# Substitutions in an antibody against bacterial primosomal protein N'

A cysteine in a short loop between two strands marked the site on the target, primosomal protein N' (replication factor Y), a bacterial superfamily II helicase. The binder was an antibody Fv.

Target sequence: MPLCPHDKQLLDESASGFDCPACGRHFGSQPLCPECGEALKVLKACGAVDYFCKTHGMVSRSRAIVS

Starting design: VH: QVQLPESGPRLVKPSETLSLTCSVSGEYDPTEMYPRTWIRQHPGKGLEWIGNILDAELTHYSPSLKTRLTISIDTSKNQFYLRLNSATAADTAVYYCARAKYYDEDEPSEDNVELVWGQGTTVTVSS VL: DIVMTQSPLSLPVTPGEPASISCRSSQSLLTISGNSVLDWYLQKPGQSPQLLIYLVSNRFSGVPDRFSGSGSGTYFTLKISRVEAEDVGVYYCMQSVDDTDTFGQGTKVEIK

Structure prediction before any mutation:
Amino acid sequence: MPLCPHDKQLLDESASGFDCPACGRHFGSQPLCPECGEALKVLKACGAVDYFCKTHGMVSRSRAIVS
Amino acid sequence: QVQLPESGPRLVKPSETLSLTCSVSGEYDPTEMYPRTWIRQHPGKGLEWIGNILDAELTHYSPSLKTRLTISIDTSKNQFYLRLNSATAADTAVYYCARAKYYDEDEPSEDNVELVWGQGTTVTVSS
Amino acid sequence: DIVMTQSPLSLPVTPGEPASISCRSSQSLLTISGNSVLDWYLQKPGQSPQLLIYLVSNRFSGVPDRFSGSGSGTYFTLKISRVEAEDVGVYYCMQSVDDTDTFGQGTKVEIK
Repeated sequence: MPLCPHDKQLLDESASGFDCPACGRHFGSQPLCPECGEALKVLKACGAVDYFCKTHGMVSRSRAIVS
Repeated sequence: QVQLPESGPRLVKPSETLSLTCSVSGEYDPTEMYPRTWIRQHPGKGLEWIGNILDAELTHYSPSLKTRLTISIDTSKNQFYLRLNSATAADTAVYYCARAKYYDEDEPSEDNVELVWGQGTTVTVSS
Repeated sequence: DIVMTQSPLSLPVTPGEPASISCRSSQSLLTISGNSVLDWYLQKPGQSPQLLIYLVSNRFSGVPDRFSGSGSGTYFTLKISRVEAEDVGVYYCMQSVDDTDTFGQGTKVEIK
């Protein structure tokens, strides 16, 4: 399970994404571009899963954000 | 059909820069995006990931090599490069390059999963 | 760094019998997109590594169906249902969940 970016608590899976049991925040499952907030395309290459912003190009796995 | 020969000096003196070229032969499609990777294998040891360059711009480096390492690309030559500064005997290894092709998760194309490896080149760092 | 630990490191096998290799990661390999990013490679003697299984359980093109992968979170298994002589070599798991990739130490499979 992913970690909450605000408190590093393991997130709970929900029907529409993830919920933080500590702070109550809800996160969608859609990765977002850190530069502009647009939805990232999820690209695969064999075993890799990477993220692409149509405006800003490839985004490091560690920088992709969840809203 | 697509081949990835590695080339460069096979003997490197200590303190000098280890430099390798991966030349991608065969078709290049400029409408596609490719992750390109360098890996090495020390004598008698396992595989070690060195780093990558994603779609010609974004690089990631192994933490143990990061301060000495540069990966770059020349898309007009269909080549990508490894430079490892300040070589030591510990850098003696077989070096492999690899290229994969991205596909959109929303466009099922599992039959189009591509990964090509080079044959590997041995680099010895010795006086 | 994510550490990948394989077990066993050496696996002598008899042709026709099953074999199983495990891989444990120091952190979860689950991405926010719902994929667990764990691959299996085989390096046969004298050859470049070759991809066997990607994203836990998907066989790469040309890989026989006697190879299967499973697992989630931090624990993953590669199984060979009936080992053949051509399956000898060193097997590696690899993670690609963070910005850097990590291989396991390798498991040497050999005919006893």

All structures and outcomes here were model predictions, untested by experiment. Numbering runs sequentially along each chain. Binder residues are labelled heavy or light, and unlabelled residues are the target's. Each candidate was built on and compared with the reference, the best design so far.

## 1. Heavy 54, light 99

The candidate carried threonine in place of heavy Leu54, which touched Met58, and valine in place of light Asp99, which hydrogen-bonded to Arg61 and Ser62. The pair was predicted to be very harmful. No reliable complex emerged, perhaps because valine's side chain cannot hydrogen-bond.

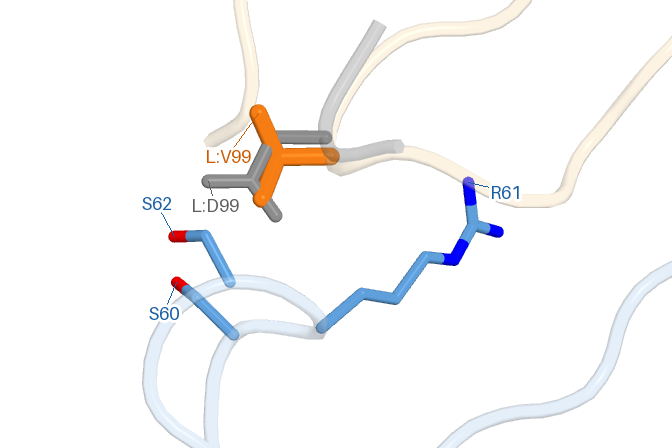
Valine (orange) in place of light Asp99 (gray), overlaid on the reference pose, with target Ser60, Arg61 and Ser62 (blue). Dashes in these pictures mark polar contacts in a single prediction; the description keeps to bonds found in a majority of the models.

## 2. Heavy 102 and 103, light 39

Isoleucine went in place of heavy Tyr102, threonine in place of heavy Tyr103 and tryptophan in place of light Asp39. The tyrosines had hydrogen-bonded to Asp50 and Lys44 respectively, while the aspartate touched Gly47. Predicted harm was severe, and the binding mode became uncertain. Lost aromatic packing or crowding by tryptophan could explain this.

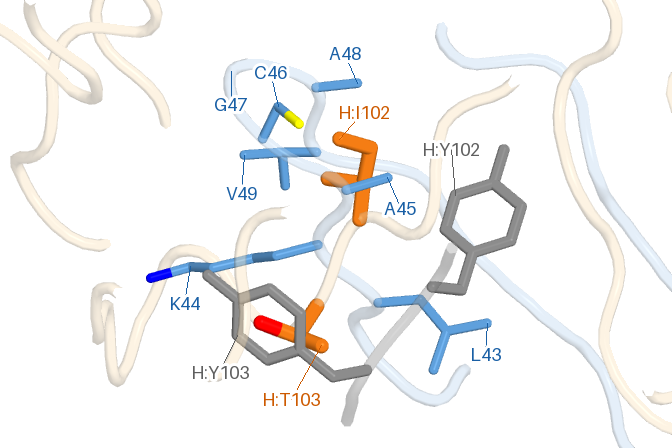
Heavy Ile102 and heavy Thr103 overlaid on the reference pose beside Leu43 through Val49.

## 3. Heavy 58, light 55

Glutamine stood in place of heavy Leu58, which contacted Met58 and Val59, and threonine in place of light Leu55, which contacted Lys44 and Gly47. This was modelled as very harmful. The antibody had no dependable placement, possibly because both patches lost hydrophobic cover.

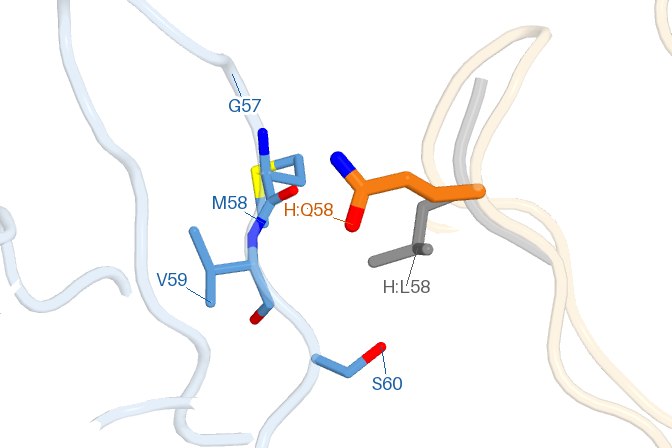
Heavy Gln58 overlaid on the reference pose near Met58 and Val59.

## 4. Heavy 103, light 31

Valine went in place of heavy Tyr103, Lys44's backbone partner, and leucine in place of light Thr31, which grazed Tyr51. The changes were predicted to be harmless but were not kept. Valine preserved the backbone bond, suggesting the ring was dispensable, and leucine reached Val49.

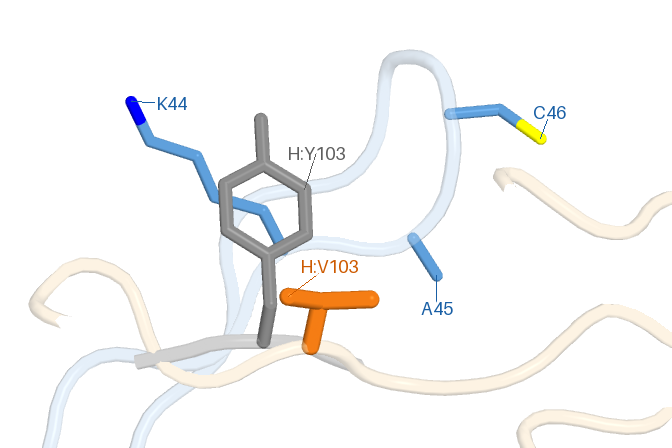
Valine in place of heavy Tyr103, beside Lys44.

## 5. Heavy 35, light 28

This candidate had arginine in place of heavy Pro35, which rested against Ala45, and lysine in place of light Ser28, which brushed Met1. Predicted to be helpful, it became the reference. Arginine added Ala48 contact and a salt bridge to Asp50, despite nearby positive Arg61, while lysine lay against Met1. Either substitution could have supplied the gain.

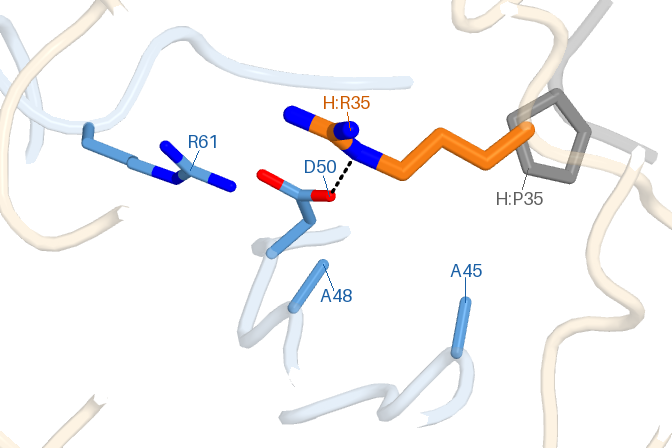
Arginine in place of heavy Pro35, near Asp50 and Arg61.

## 6. Heavy 35, light 35 and 36

Proline returned in place of heavy Arg35, Asp50's partner, with aspartate in place of light Asn35, which touched Val49, and leucine in place of light Ser36, which lacked steady contact. The predicted effect was neutral, and the reference stood. A new salt bridge from aspartate to Lys44 may have offset the one lost.

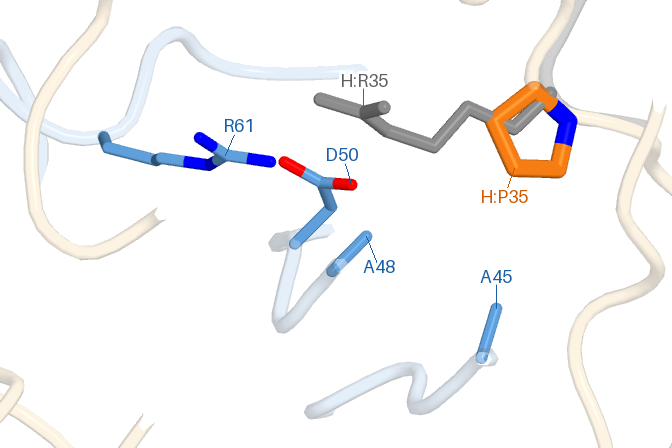
Proline in place of heavy Arg35, near Ala45 and Asp50.

## 7. Heavy 114, light 37 and 39

Tryptophan went in place of heavy Glu114, methionine in place of light Val37 and histidine in place of light Asp39. The originals had met Cys46 (faintly), Val49 and Gly47 respectively. The trio was computed to be very harmful. Those contacts persisted and tryptophan reached Ala45, but Met1 contacts vanished elsewhere, suggesting that added bulk shifted the fit.

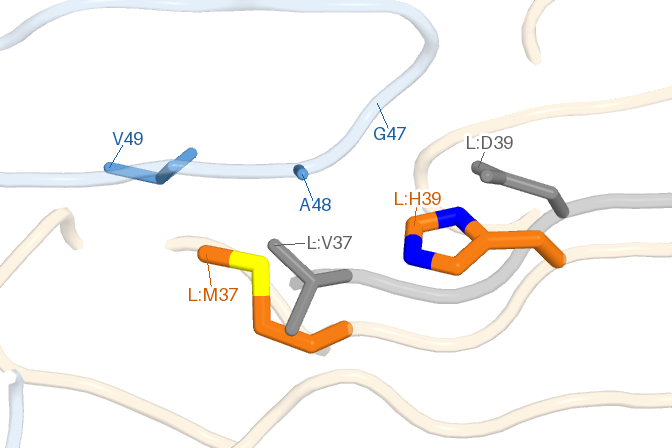
The substituted light Met37 and light His39 beside Gly47 and Val49.

## 8. Heavy 103, light 30 and 32

Leucine stood in place of heavy Tyr103, beside Lys44; valine in place of light Leu30, against Met1, Glu13 and Phe18; and threonine in place of light Ile32, whose neighbours included Pro31 and Val66. The set was predicted to be helpful and was carried forward. Light Val30 gained a backbone hydrogen bond to Met1, as light Thr32 and light Ser33 did to Tyr51, plausibly seating that loop better.

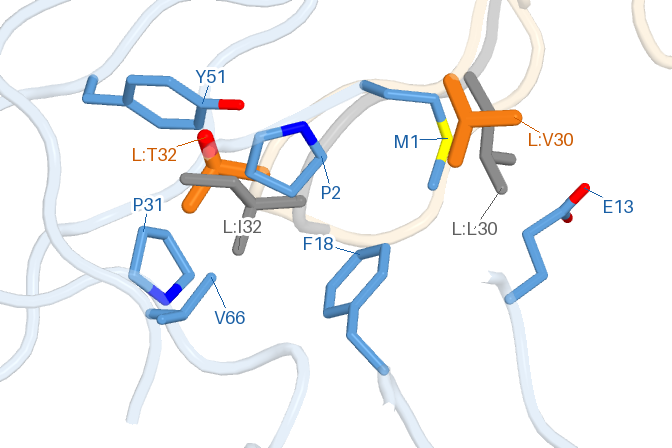
The substituted light Val30 and light Thr32 near Met1, Pro31 and Tyr51.

## 9. Heavy 55 and 113, light 32

Asparagine went in place of heavy Asp55, against Met58; proline in place of heavy Val113, which skimmed Cys46; and isoleucine in place of light Thr32, bonded to Tyr51. Modelled as harmless, the candidate left the reference unchanged. Backbone bonds to Tyr51 disappeared, perhaps balanced by isoleucine reaching Ile65 and heavy Glu57 bonding to Met58.

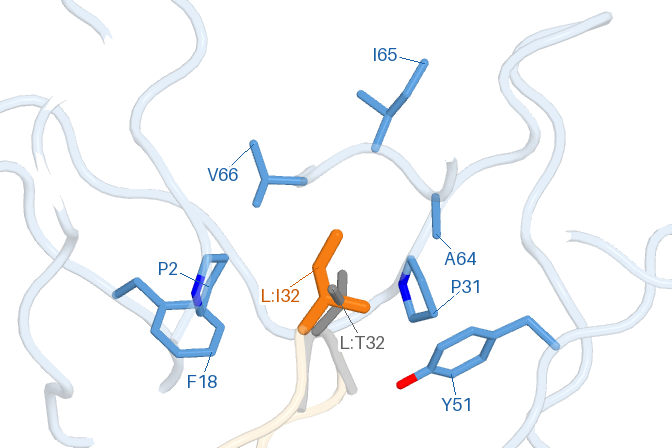
Isoleucine in place of light Thr32, near Tyr51 and Ile65.

## 10. Heavy 33, 56 and 103

The substitutions were isoleucine in place of heavy Met33, which touched Leu43, Phe52 and Met58; proline in place of heavy Ala56, without steady contact; and tyrosine in place of heavy Leu103, bonded to Lys44. They were predicted to be harmless, and none was retained. Isoleucine lost Leu43 while tyrosine added packing against Lys44, possibly an even trade.

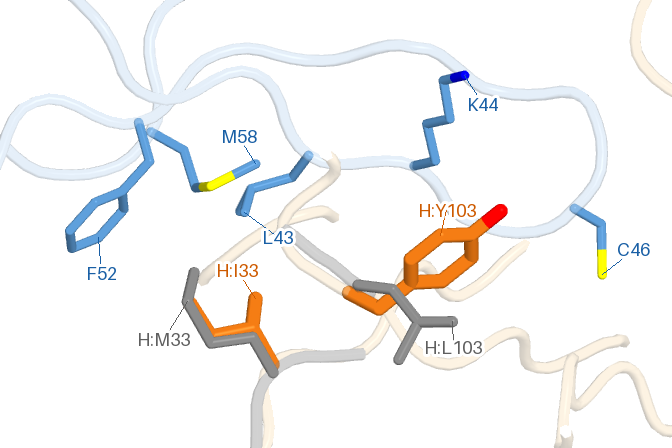
The substituted heavy Ile33 and heavy Tyr103 near Leu43, Lys44 and Phe52.

## 11. Heavy 54 and 58, light 101

Proline went in place of heavy Leu54 and asparagine in place of heavy Leu58, both against Met58, with serine in place of light Asp101, Arg61's salt-bridge partner. The prediction was strongly harmful. The bridge disappeared along with packing against Asp50 and Val59, and any of these losses might have mattered.

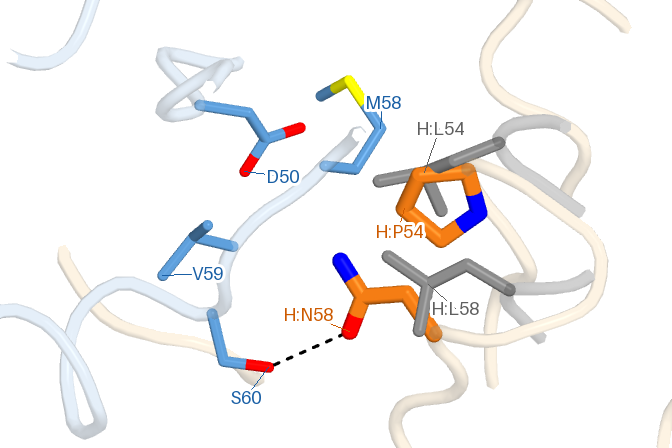
The substituted heavy Pro54 and heavy Asn58 near Asp50, Met58 and Val59.

## 12. Heavy 35, 103 and 113

Tyrosines stood in place of heavy Arg35, paired with Asp50, and heavy Leu103, bonded to Lys44, with proline in place of heavy Val113, which grazed Cys46. The reference stayed, as the predicted effect was neutral. Heavy Tyr35 touched only Ala48, so the salt bridge seemed replaceable, perhaps by the extra packing along Lys44 to Cys46.

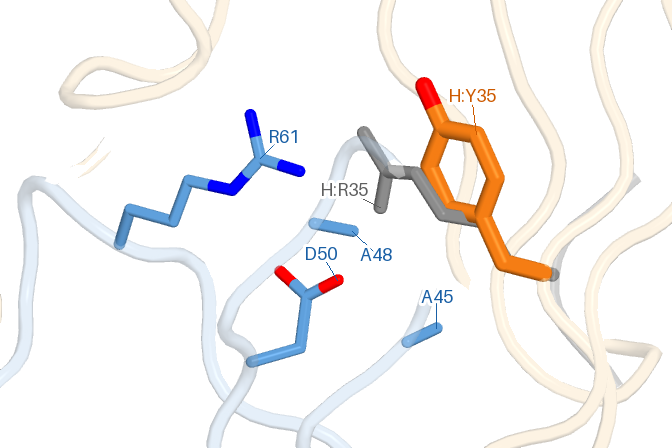
Tyrosine in place of heavy Arg35, near Ala48 and Asp50.

## 13. Heavy 100, light 33 and 99

Phenylalanine went in place of heavy Ala100, against Ala45; asparagine in place of light Ser33, bonded to Tyr51; and tyrosine in place of light Asp99, bonded to Arg61 and Ser62. Together they were predicted to be very harmful. No trustworthy arrangement resulted, possibly because larger side chains overfilled close-fitting sites.

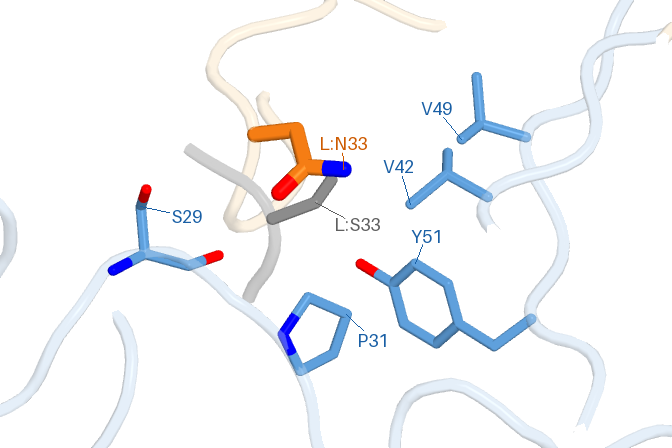
Asparagine in place of light Ser33, near Pro31, Val42 and Tyr51.

## 14. Heavy 58 and 115, light 100

The candidate carried methionine in place of heavy Leu58, against target Met58 and Val59; phenylalanine in place of heavy Leu115, against Cys46; and serine in place of light Thr100, which brushed Arg61. It was modelled as helpful and became the reference. The flexible methionine also reached Ser60, phenylalanine covered Cys46, and serine made no steady contact. Better packing was plausible, since aromatic rings suit sulfur, but no substitution was isolated.

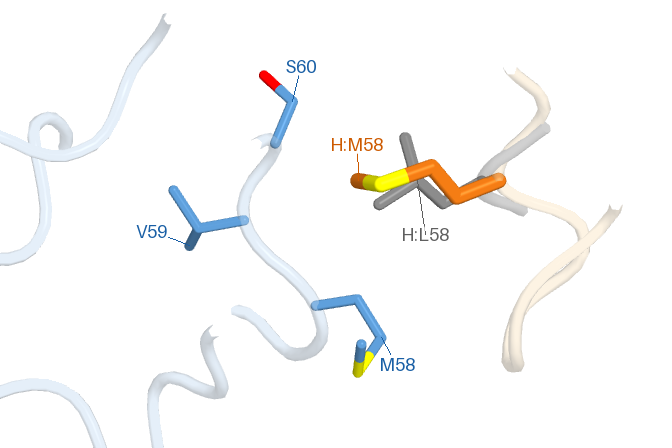
Methionine in place of heavy Leu58, beside target Met58, Val59 and Ser60.

## 15. Heavy 55 and 102, light 54

Serine went in place of heavy Asp55, which now only grazed Met58; asparagine in place of heavy Tyr102, which spanned Leu43 to Ala45, Asp50 and Met58; and phenylalanine in place of light Tyr54, against Cys46. The result was computed to be severely harmful. No credible complex formed, with loss of the broadly engaged heavy tyrosine a likely contributor.

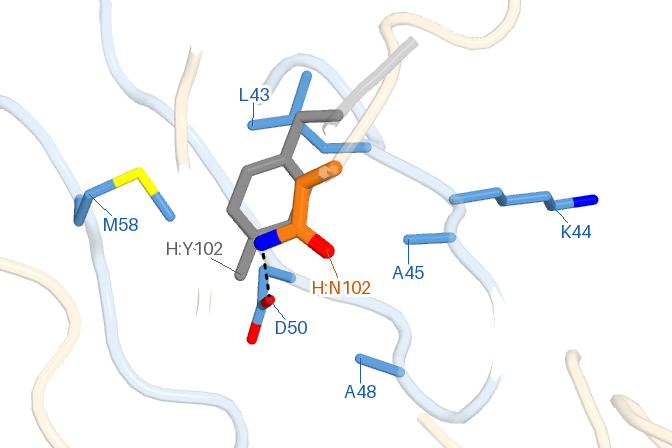
Asparagine in place of heavy Tyr102, near Leu43, Asp50 and Met58.

## 16. Heavy 54 and 104

Aspartate stood in place of heavy Leu54, against Met58, and methionine in place of heavy Asp104, salt-bridged to Lys41. Predicted harm was large. Both kept their neighbours, but the bridge vanished and heavy Met33 lost Leu43 and Phe52. Placing charge against hydrophobic Met58 may also have been costly.

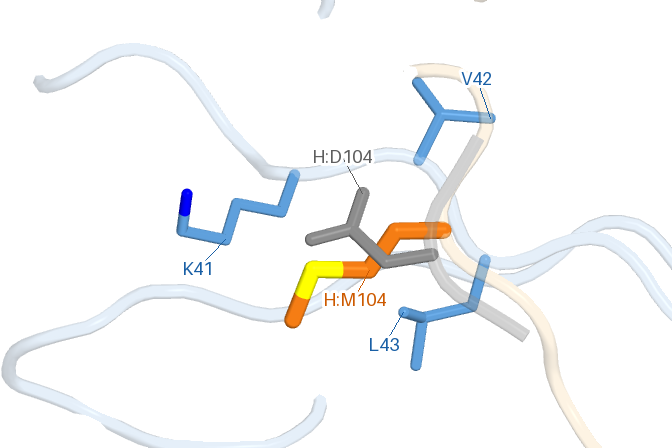
Methionine in place of heavy Asp104, beside Lys41 and Leu43.

## 17. Light 96 and 97

Arginine went in place of light Ser96, hydrogen-bonded to Gly47 and Arg61, and proline in place of light Val97, which skimmed Met1 and Arg61. The pair was predicted to be very harmful. Placement became unreliable, perhaps because arginine repelled Arg61 or proline distorted the loop.

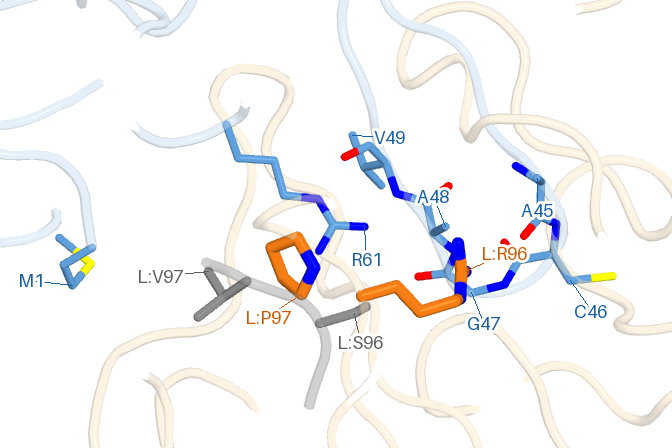
Light Arg96 and light Pro97 overlaid on the reference pose near Gly47 and Arg61.

## What the predictions favored

Candidate 14 was best overall, combining the substitutions of candidates 5, 8 and 14 for a large predicted improvement over the start.

Final design: VH: QVQLPESGPRLVKPSETLSLTCSVSGEYDPTEMYRRTWIRQHPGKGLEWIGNILDAEMTHYSPSLKTRLTISIDTSKNQFYLRLNSATAADTAVYYCARAKYLDEDEPSEDNVEFVWGQGTTVTVSS VL: DIVMTQSPLSLPVTPGEPASISCRSSQKLVTTSGNSVLDWYLQKPGQSPQLLIYLVSNRFSGVPDRFSGSGSGTYFTLKISRVEAEDVGVYYCMQSVDDSDTFGQGTKVEIK

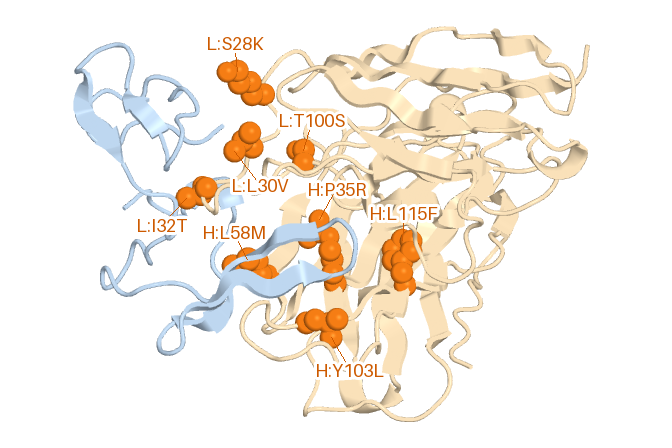
The final complex, with target pale blue, binder pale orange and changed side chains as orange spheres.

The predictions favored tyrosine at heavy 102 across the target's strands, beside backbone pairing from heavy 103 and heavy 105. They favored hydrophobic side chains at heavy 54 and heavy 58 against target Met58, and at heavy 115 and light 55 around the Cys46 loop. Aspartates suited heavy 104 opposite Lys41, and light 99 and light 101 at Arg61 and Ser62. Compact residues at light 30, 32 and 33 accompanied backbone bonds to Met1 and Tyr51. Heavy 103 accepted tyrosine, valine or leucine, and heavy 35 also tolerated variety.

Because substitutions always came in groups, these assignments remained inferences. The predictions favored avoiding polar replacements at the hydrophobic contacts, loss of those aspartates or heavy Tyr102, and bulky residues at light 39, light 96 or heavy 100, where the antibody closed around Ala45 to Gly47.